Nanobody design against a Bacteroidota MmcQ/YjbR family protein

A tyrosine on one of the target's loops stands out at this site, with both CDR2 and CDR3 of the starting nanobody gathered around it. The target is an MmcQ/YjbR family DNA-binding protein from Bacteroidota, possibly a single domain of it. All structures and effects on binding here come from computational prediction, and none is measured.

Target sequence: MTIEELQDICRELPGVTEDIKWENDLCFCVESKIFLVVGLNQSPATASFKATPEEFAAMTERSGFAPAPYLARHHWVLAKSIHHLTRQEWAQHARKAYELVVAKLPKKVQQALQQR

Starting nanobody: QVQLVETGGGSVQAGDSLTLSCAASERIFNNNDMGWYRQVPGKEREPVAALYIGFGVANYADSVEGRFTISRDNAKNTMYLRMSSLKPEDTAVYYCAAIRLSSGELEPLYWGQGTQVTVSS

Predicted complex (target, then binder):
């Protein structure tokens, strides 16, 4: 699993943009809201993503995963290495994170994203 | 030049509401997360509320959850702290801050001068 593969996964989602924020965080966004962040200042790279409460509870008990610092109340999961999930698992989690963030957007915005 | 300016502090009675404002330059506002801290004499500054802009979420200290609300107005480059149901224990100097949440680390970058809030019983 590489950062380029994760970029390819996220770029397939409607309306996704990416930007490097805070010098070393590769952020994947929809409507300027982050749903997945890659920490580039680590080797291997880390990644954090928004999860459902059920995913959060299950994943944060696994070795190599933790509640994302300062974002745990919002069910963000930290993967301590991008190598802890397969490409298929990353695609599933990235899509779910994207959907959770989109679901909080105004309904008209959600409809516009569906038509892209 | 970096500048954060708090206003809205003052003396109120327990149960009252008060809203603090923090004006910042457009550059600070566009490039940072924002937060409120408070300090009682003889103690360290403690976090009160944080607004993580890109994540679209707000965090609050347990002692103020449900009573305080952090918000921002992008057109005015201003952050607010709406404080309701104030208690004498909320008496402190309140500081706004530009902060960065990056790679699991929260770092205050710039501070305002502070505004006094005093809550009498």
């Amino acid at each position: 699993m590489t950062i380029e593969e994760l970029q390819d996964i996220c770029r397939e989602l409607p309306g996704v943009t990416e930007d490097i924020k805070w010098e070393n965080d590769l952020c994947f966004c929809v409507e300027s809201k982050i749903f997945l962040v890659v920490g580039l200042n680590q080797s291997p790279a880390t990644a954090s993503f928004k999860a459902t409460p059920e995913e959060f509870a299950a994943m944060t008990e696994r070795s190599g995963f933790a509640p994302a610092p300062y974002l745990a109340r919002h069910h963000w999961v930290l993967a301590k290495s991008i190598h802890h999930l397969t490409r298929q698992e990353w695609a599933q989690h990235a899509r779910k994170a994207y959907e959770l963030v989109v679901a909080k957007l105004p309904k008209k915005v959600q409809q516009a994203l569906q038509q892209r | 030049q970096v500048q954060l300016v708090e206003t809205g502090g003052g003396s109120v009675q327990a149960g009252d509401s008060l809203t603090l404002s923090c004006a910042a330059s457009e550059r600070i506002f566009n490039n940072n997360d924002m937060g409120w801290y408070r300090q009682v004499p003889g103690k360290e500054r403690e976090p009160v509320a944080a607004l993580y802009i890109g994540f679209g979420v707000a965090n609050y200290a347990d002692s103020v959850e449900g009573r305080f609300t952090i918000s921002r107005d992008n057109a005015k480059n201003t952050m607010y702290l709406r404080m309701s149901s104030l208690k004498p224990e909320d008496t402190a100097v309140y500081y706004c801050a530009a902060i960065r949440l990056s790679s699991g680390e929260l770092e205050p970058l710039y501070w305002g001068q502070g505004t006094q809030v005093t809550v009498s019983s």

Numbering runs sequentially along each chain, with no antibody scheme. The tyrosine is target Y70, and binder Y52, L101 and L106 lie against it. Binder F55 sits among target W22, I34, V37, L71 and W76. Binder S102 and S103 hydrogen-bond to target D25, while framework D62 and E65 form salt bridges with target R73. Each round mutates the parent, meaning the best design so far.

Round 1 makes N59Y in CDR2, and predicted affinity falls steeply. The asparagine hydrogen-bonds to target H74 and to the backbone of target Y70. Tyrosine rests against Y70 but makes neither bond, and contacts gained elsewhere do not compensate. A short amide probably reaches polar partners here that a long ring cannot.

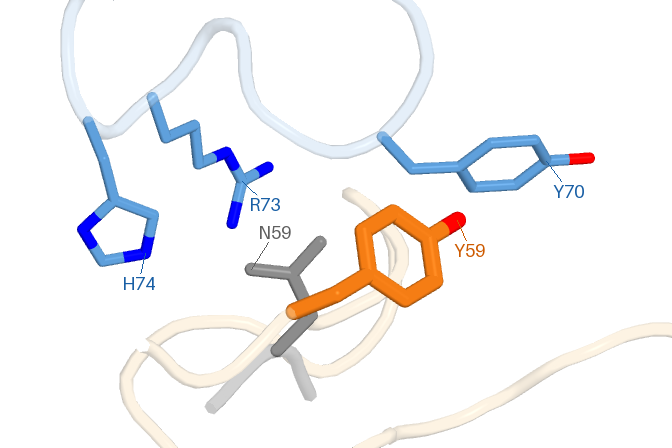
N59Y with target Y70, R73 and H74; close-ups show the old side chain in gray, the new one in orange and target residues in blue. In every panel, a dashed line is a polar contact in that particular model; the description keeps to bonds found in a majority of the models.

Round 2 tries I53Q in CDR2, which is predicted to be neutral. The isoleucine only grazes target K33, whereas the glutamine variant bonds to it through the binder backbone, and binder Y52 loses contact with target Y70. A backbone bond needs no particular side chain, so glutamine itself seems to add little. The parent stays.

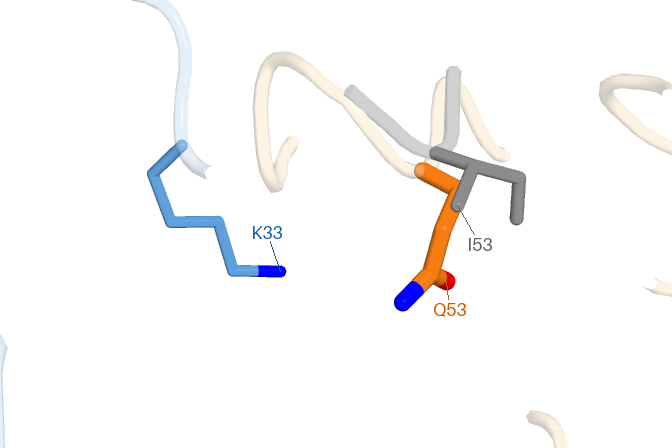
I53Q beside target K33.

In round 3, N59I is predicted to be strongly deleterious. Isoleucine cannot offer the side-chain hydrogen bonds that asparagine makes to target Y70 and H74. The complex no longer settles into a reliable arrangement, so there are no new contacts to interpret.

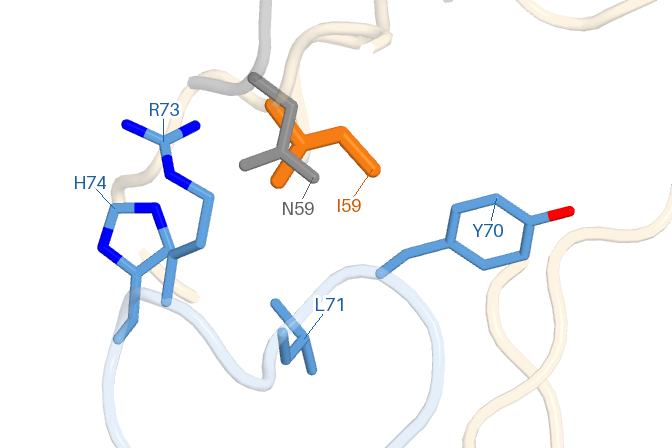
N59I with target Y70, L71, R73 and H74.

Round 4 makes F55W in CDR2 and leaves predicted affinity about level. Tryptophan meets the same target residues as phenylalanine: W22, I34, V37, L71 and W76. Elsewhere, binder I53 gains a backbone bond to target K33, while binder Y52 lets go of target Y70 and binder S102 loses its bond to target D25. This hydrophobic patch apparently accepts a larger ring without rewarding it, and F55 stays.

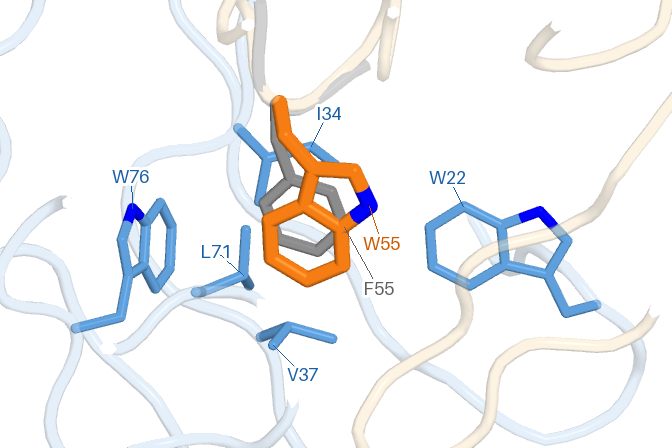
F55W among target W22, I34, V37, L71 and W76.

With N59L in round 5, predicted affinity drops sharply, and the model finds no dependable docking. Leucine is close to asparagine in size and shape but lacks its polar groups. Taken with tyrosine and isoleucine, this suggests that the amide's hydrogen bonds are what position 59 supplies.

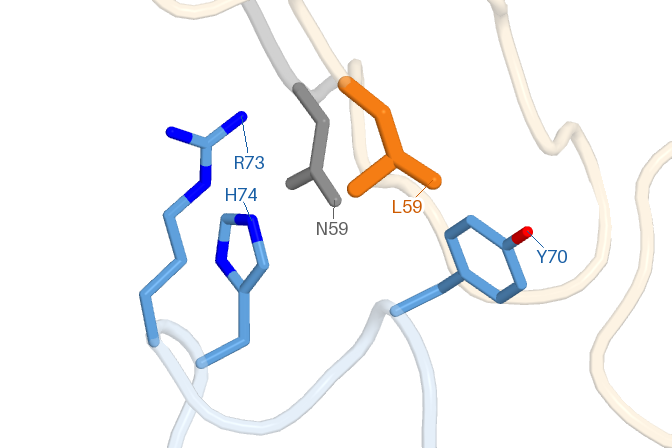
N59L with target Y70, R73 and H74.

Round 6 introduces Y52W in CDR2, which is predicted to diminish binding greatly. The new ring still lies against target Y70, but binder N59 loses its bond to target H74, binder S102 leaves target W22, and binder S103 loses a bond to target D25. A new salt bridge from binder R100 to target E23 does not make up for this. The wider indole may push both loops out of register.

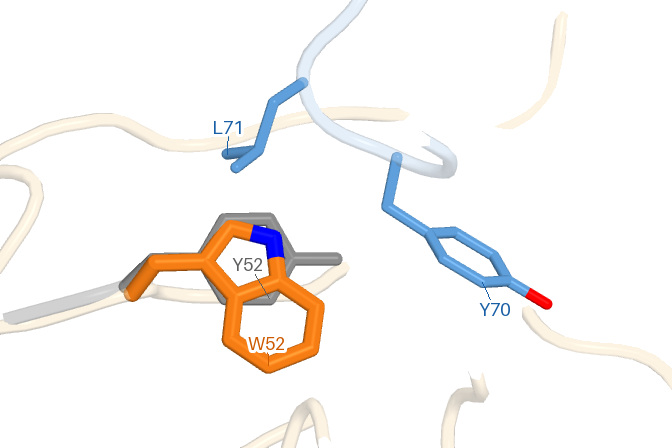
Y52W next to target Y70 and L71.

G56Q, the CDR2 mutation of round 7, is predicted to make no real difference. Glycine hardly reaches target K33, and glutamine lies against it. There seems to be room for a side chain, but leaning on a flexible lysine earns little, and the parent keeps G56.

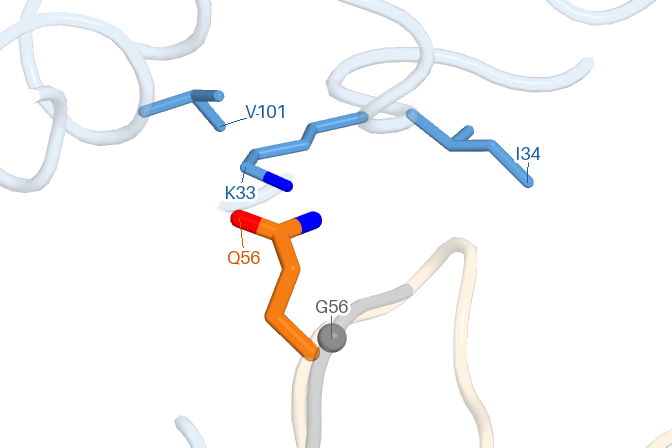
G56Q with target K33, I34 and V101.

Round 8 combines I53R+A58Y in CDR2, and the pair is predicted to be strongly deleterious. Arginine brushes target K33 as lightly as isoleucine does, and position 58 keeps its backbone bond to target H74. The contacts do not explain the loss, and neither mutation can be singled out.

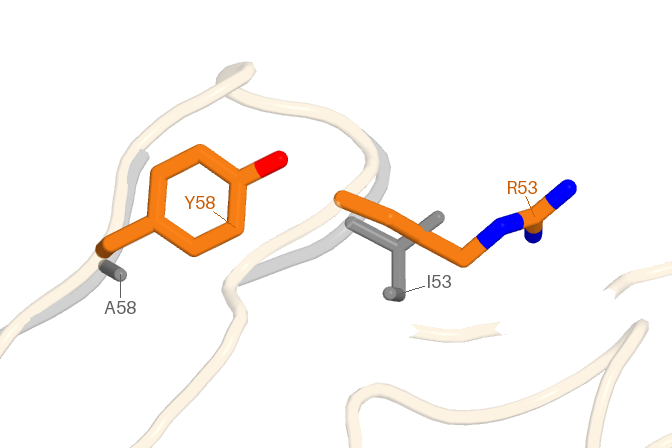
I53R+A58Y, with no target residue close enough to be drawn.

In round 9, S103Y+G104Y in CDR3 is predicted to diminish binding. Binder S103 bonds to target D25 through both backbone and side chain; Y103 instead lies against target D25, S48 and L78 and bonds to S48. Where G104 skims target P69 and Y70, Y104 rests on P69 and bonds to target T46. Binder S102 also loses its D25 bond. The added surface may not repay the loss of small hydrogen-bond donors around the aspartate, though the two mutations are not separated.

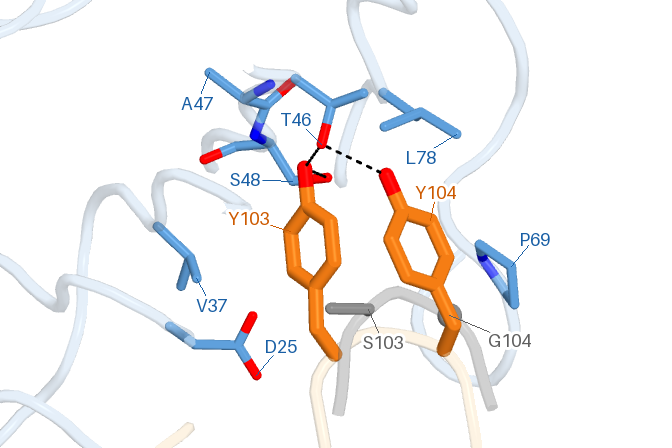
S103Y+G104Y with target D25, V37, T46, A47, S48, P69 and L78.

Round 10 makes L101F in CDR3, and predicted affinity falls a long way. Leucine fits against target Y70 and L71. Phenylalanine keeps Y70 but gives up L71 for target W22, adding a backbone bond there, and binder S102 trades its bond to target D25 for one to the W22 backbone. The flat ring appears to shift CDR3 from a seat that suits branched leucine.

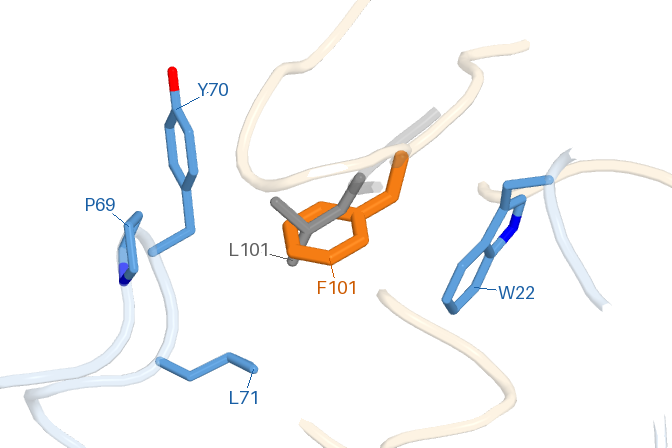
L101F with target W22, P69, Y70 and L71.

Round 11 pairs G54L in CDR2 with R100Q in CDR3, a combination predicted to be deleterious. Leucine keeps the glycine's backbone-to-backbone bond with target I34 and adds contact with target K21, W22 and I34. Glutamine lies on W22 as arginine does. The contacts show no clear cause; lost glycine flexibility and the loss of a positive charge beside the tryptophan are both possible.

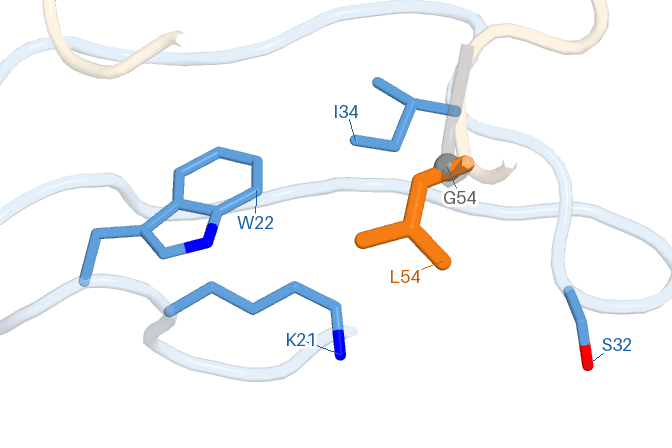
G54L with target K21, W22, S32 and I34.

Round 12 makes Y52F, which is predicted to boost binding. The ring stays against target Y70, and binder I53 gains a backbone bond to target K33, though that bond also appears in neutral and weaker variants. Only a hydroxyl is removed, and it has no hydrogen bond with the target to lose. Together with Y52W, this suggests a snug spot that prefers a compact, nonpolar ring. The Y52F design becomes the parent.

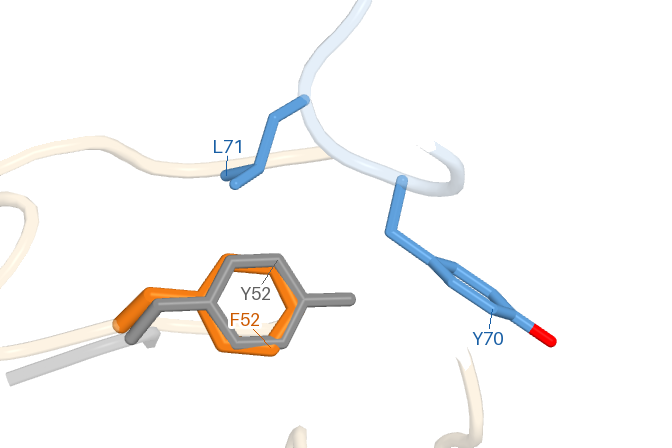
Y52F next to target Y70 and L71.

N31T, in round 13, is predicted to be neutral. Neither asparagine nor threonine at this CDR1 position keeps a steady contact with the target, which fits the lack of effect. The mutation is not kept.

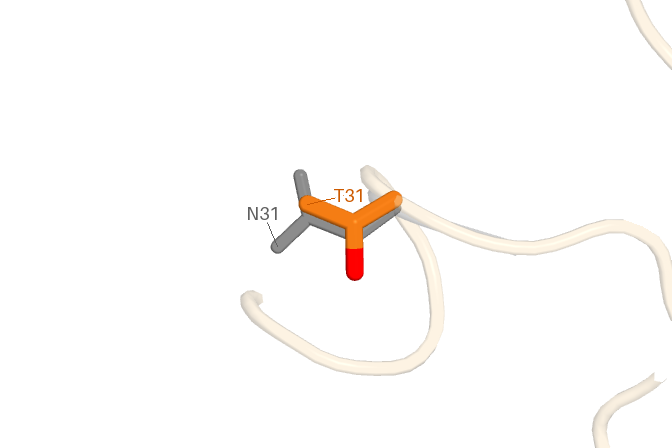
N31T, with no target residue near enough to be drawn.

Round 14 makes F55Q+L101Y, and predicted affinity plunges. The parent's F55 fills the patch around target I34 and W76, and its L101 lies on target Y70 and L71; the variant has no trustworthy placement on the target. A polar side chain in the patch and a ring at 101 could each be responsible.

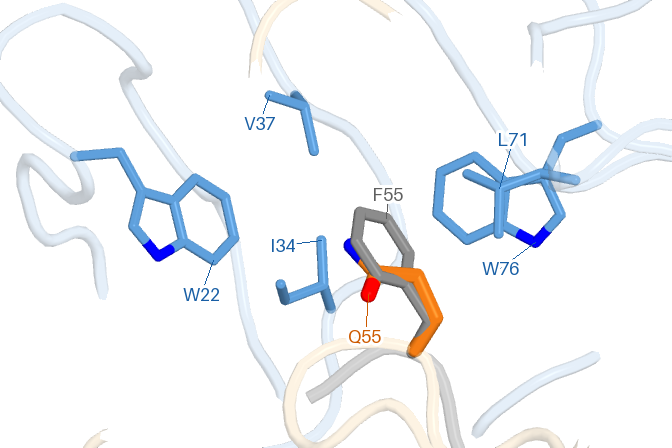
F55Q with target W22, I34, V37, L71 and W76, the variant overlaid on the parent's pose.

In round 15, F55Q+S102W is predicted to diminish binding severely, again without a reliable docking. Besides removing the ring at 55, it puts a bulky indole in place of the CDR3 serine that touches target W22 and bonds to target D25. F55Q is common to both pairs and so is a suspect, but it is not tested alone.

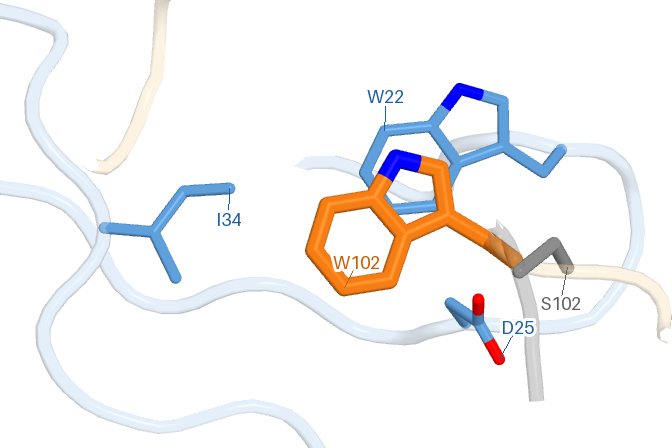
S102W with target W22, D25 and I34, the variant overlaid on the parent's pose.

Round 16 makes F55Y+E107T, which is predicted to be beneficial. Tyrosine keeps the phenylalanine's contacts with target I34, V37, L71 and W76 but not with W22, which binder L109 now touches. Position 107 in CDR3 has no steady target contact as either glutamate or threonine. The gain could come from the new ring, the removed charge or a resettled CDR3, so the credit belongs to the pair. Both mutations are kept.

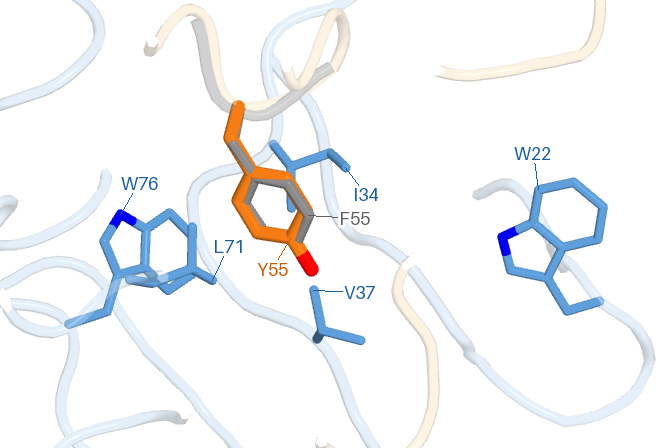
F55Y among target W22, I34, V37, L71 and W76.

The best design overall is Y52F+F55Y+E107T, with a confidently modelled interface and higher predicted affinity than the start. In it, binder S103 bonds to target N41 instead of D25, while binder S102 keeps its D25 bond.

Final nanobody: QVQLVETGGGSVQAGDSLTLSCAASERIFNNNDMGWYRQVPGKEREPVAALFIGYGVANYADSVEGRFTISRDNAKNTMYLRMSSLKPEDTAVYYCAAIRLSSGELTPLYWGQGTQVTVSS

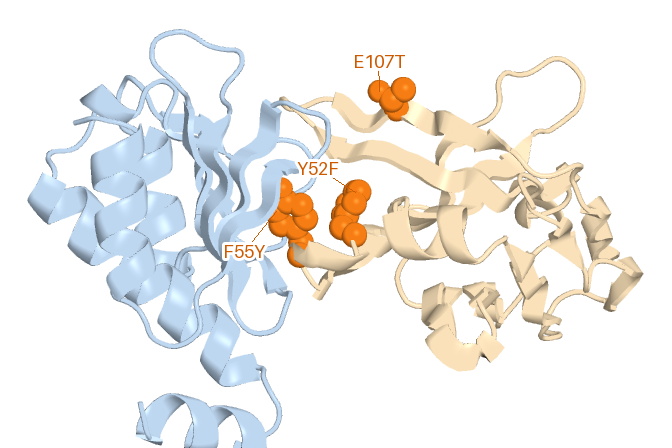
The whole final complex, with the target in pale blue, the binder in pale orange and side chains that differ from the start as orange spheres.

For this target, the predictions favor an interface carried by CDR2 and CDR3. Around target Y70 and L71, they favor phenylalanine at binder 52, leucine at 101 and, most clearly, asparagine at 59 to bond with target H74 and the Y70 backbone. The patch of target I34, V37, L71 and W76 takes an aromatic ring at 55, with tyrosine, accompanied by T107, in the best design. That design also retains G54 against the target I34 backbone, R100 on target W22, small residues at 102 to 104, and acidic D62 and E65 facing target R73, though the two acids are never varied.

The predictions argue against hydrophobic or aromatic replacements at 59, tryptophan at 52 and phenylalanine at 101. Glutamine at 55, bulky rings at 102 to 104, I53R+A58Y and G54L+R100Q also merit caution, although that evidence comes only from paired mutations. The single changes tried at 31, 53 and 56 offer no predicted gain, and extra contact is a poor guide here, especially when it displaces a well-placed hydrogen bond.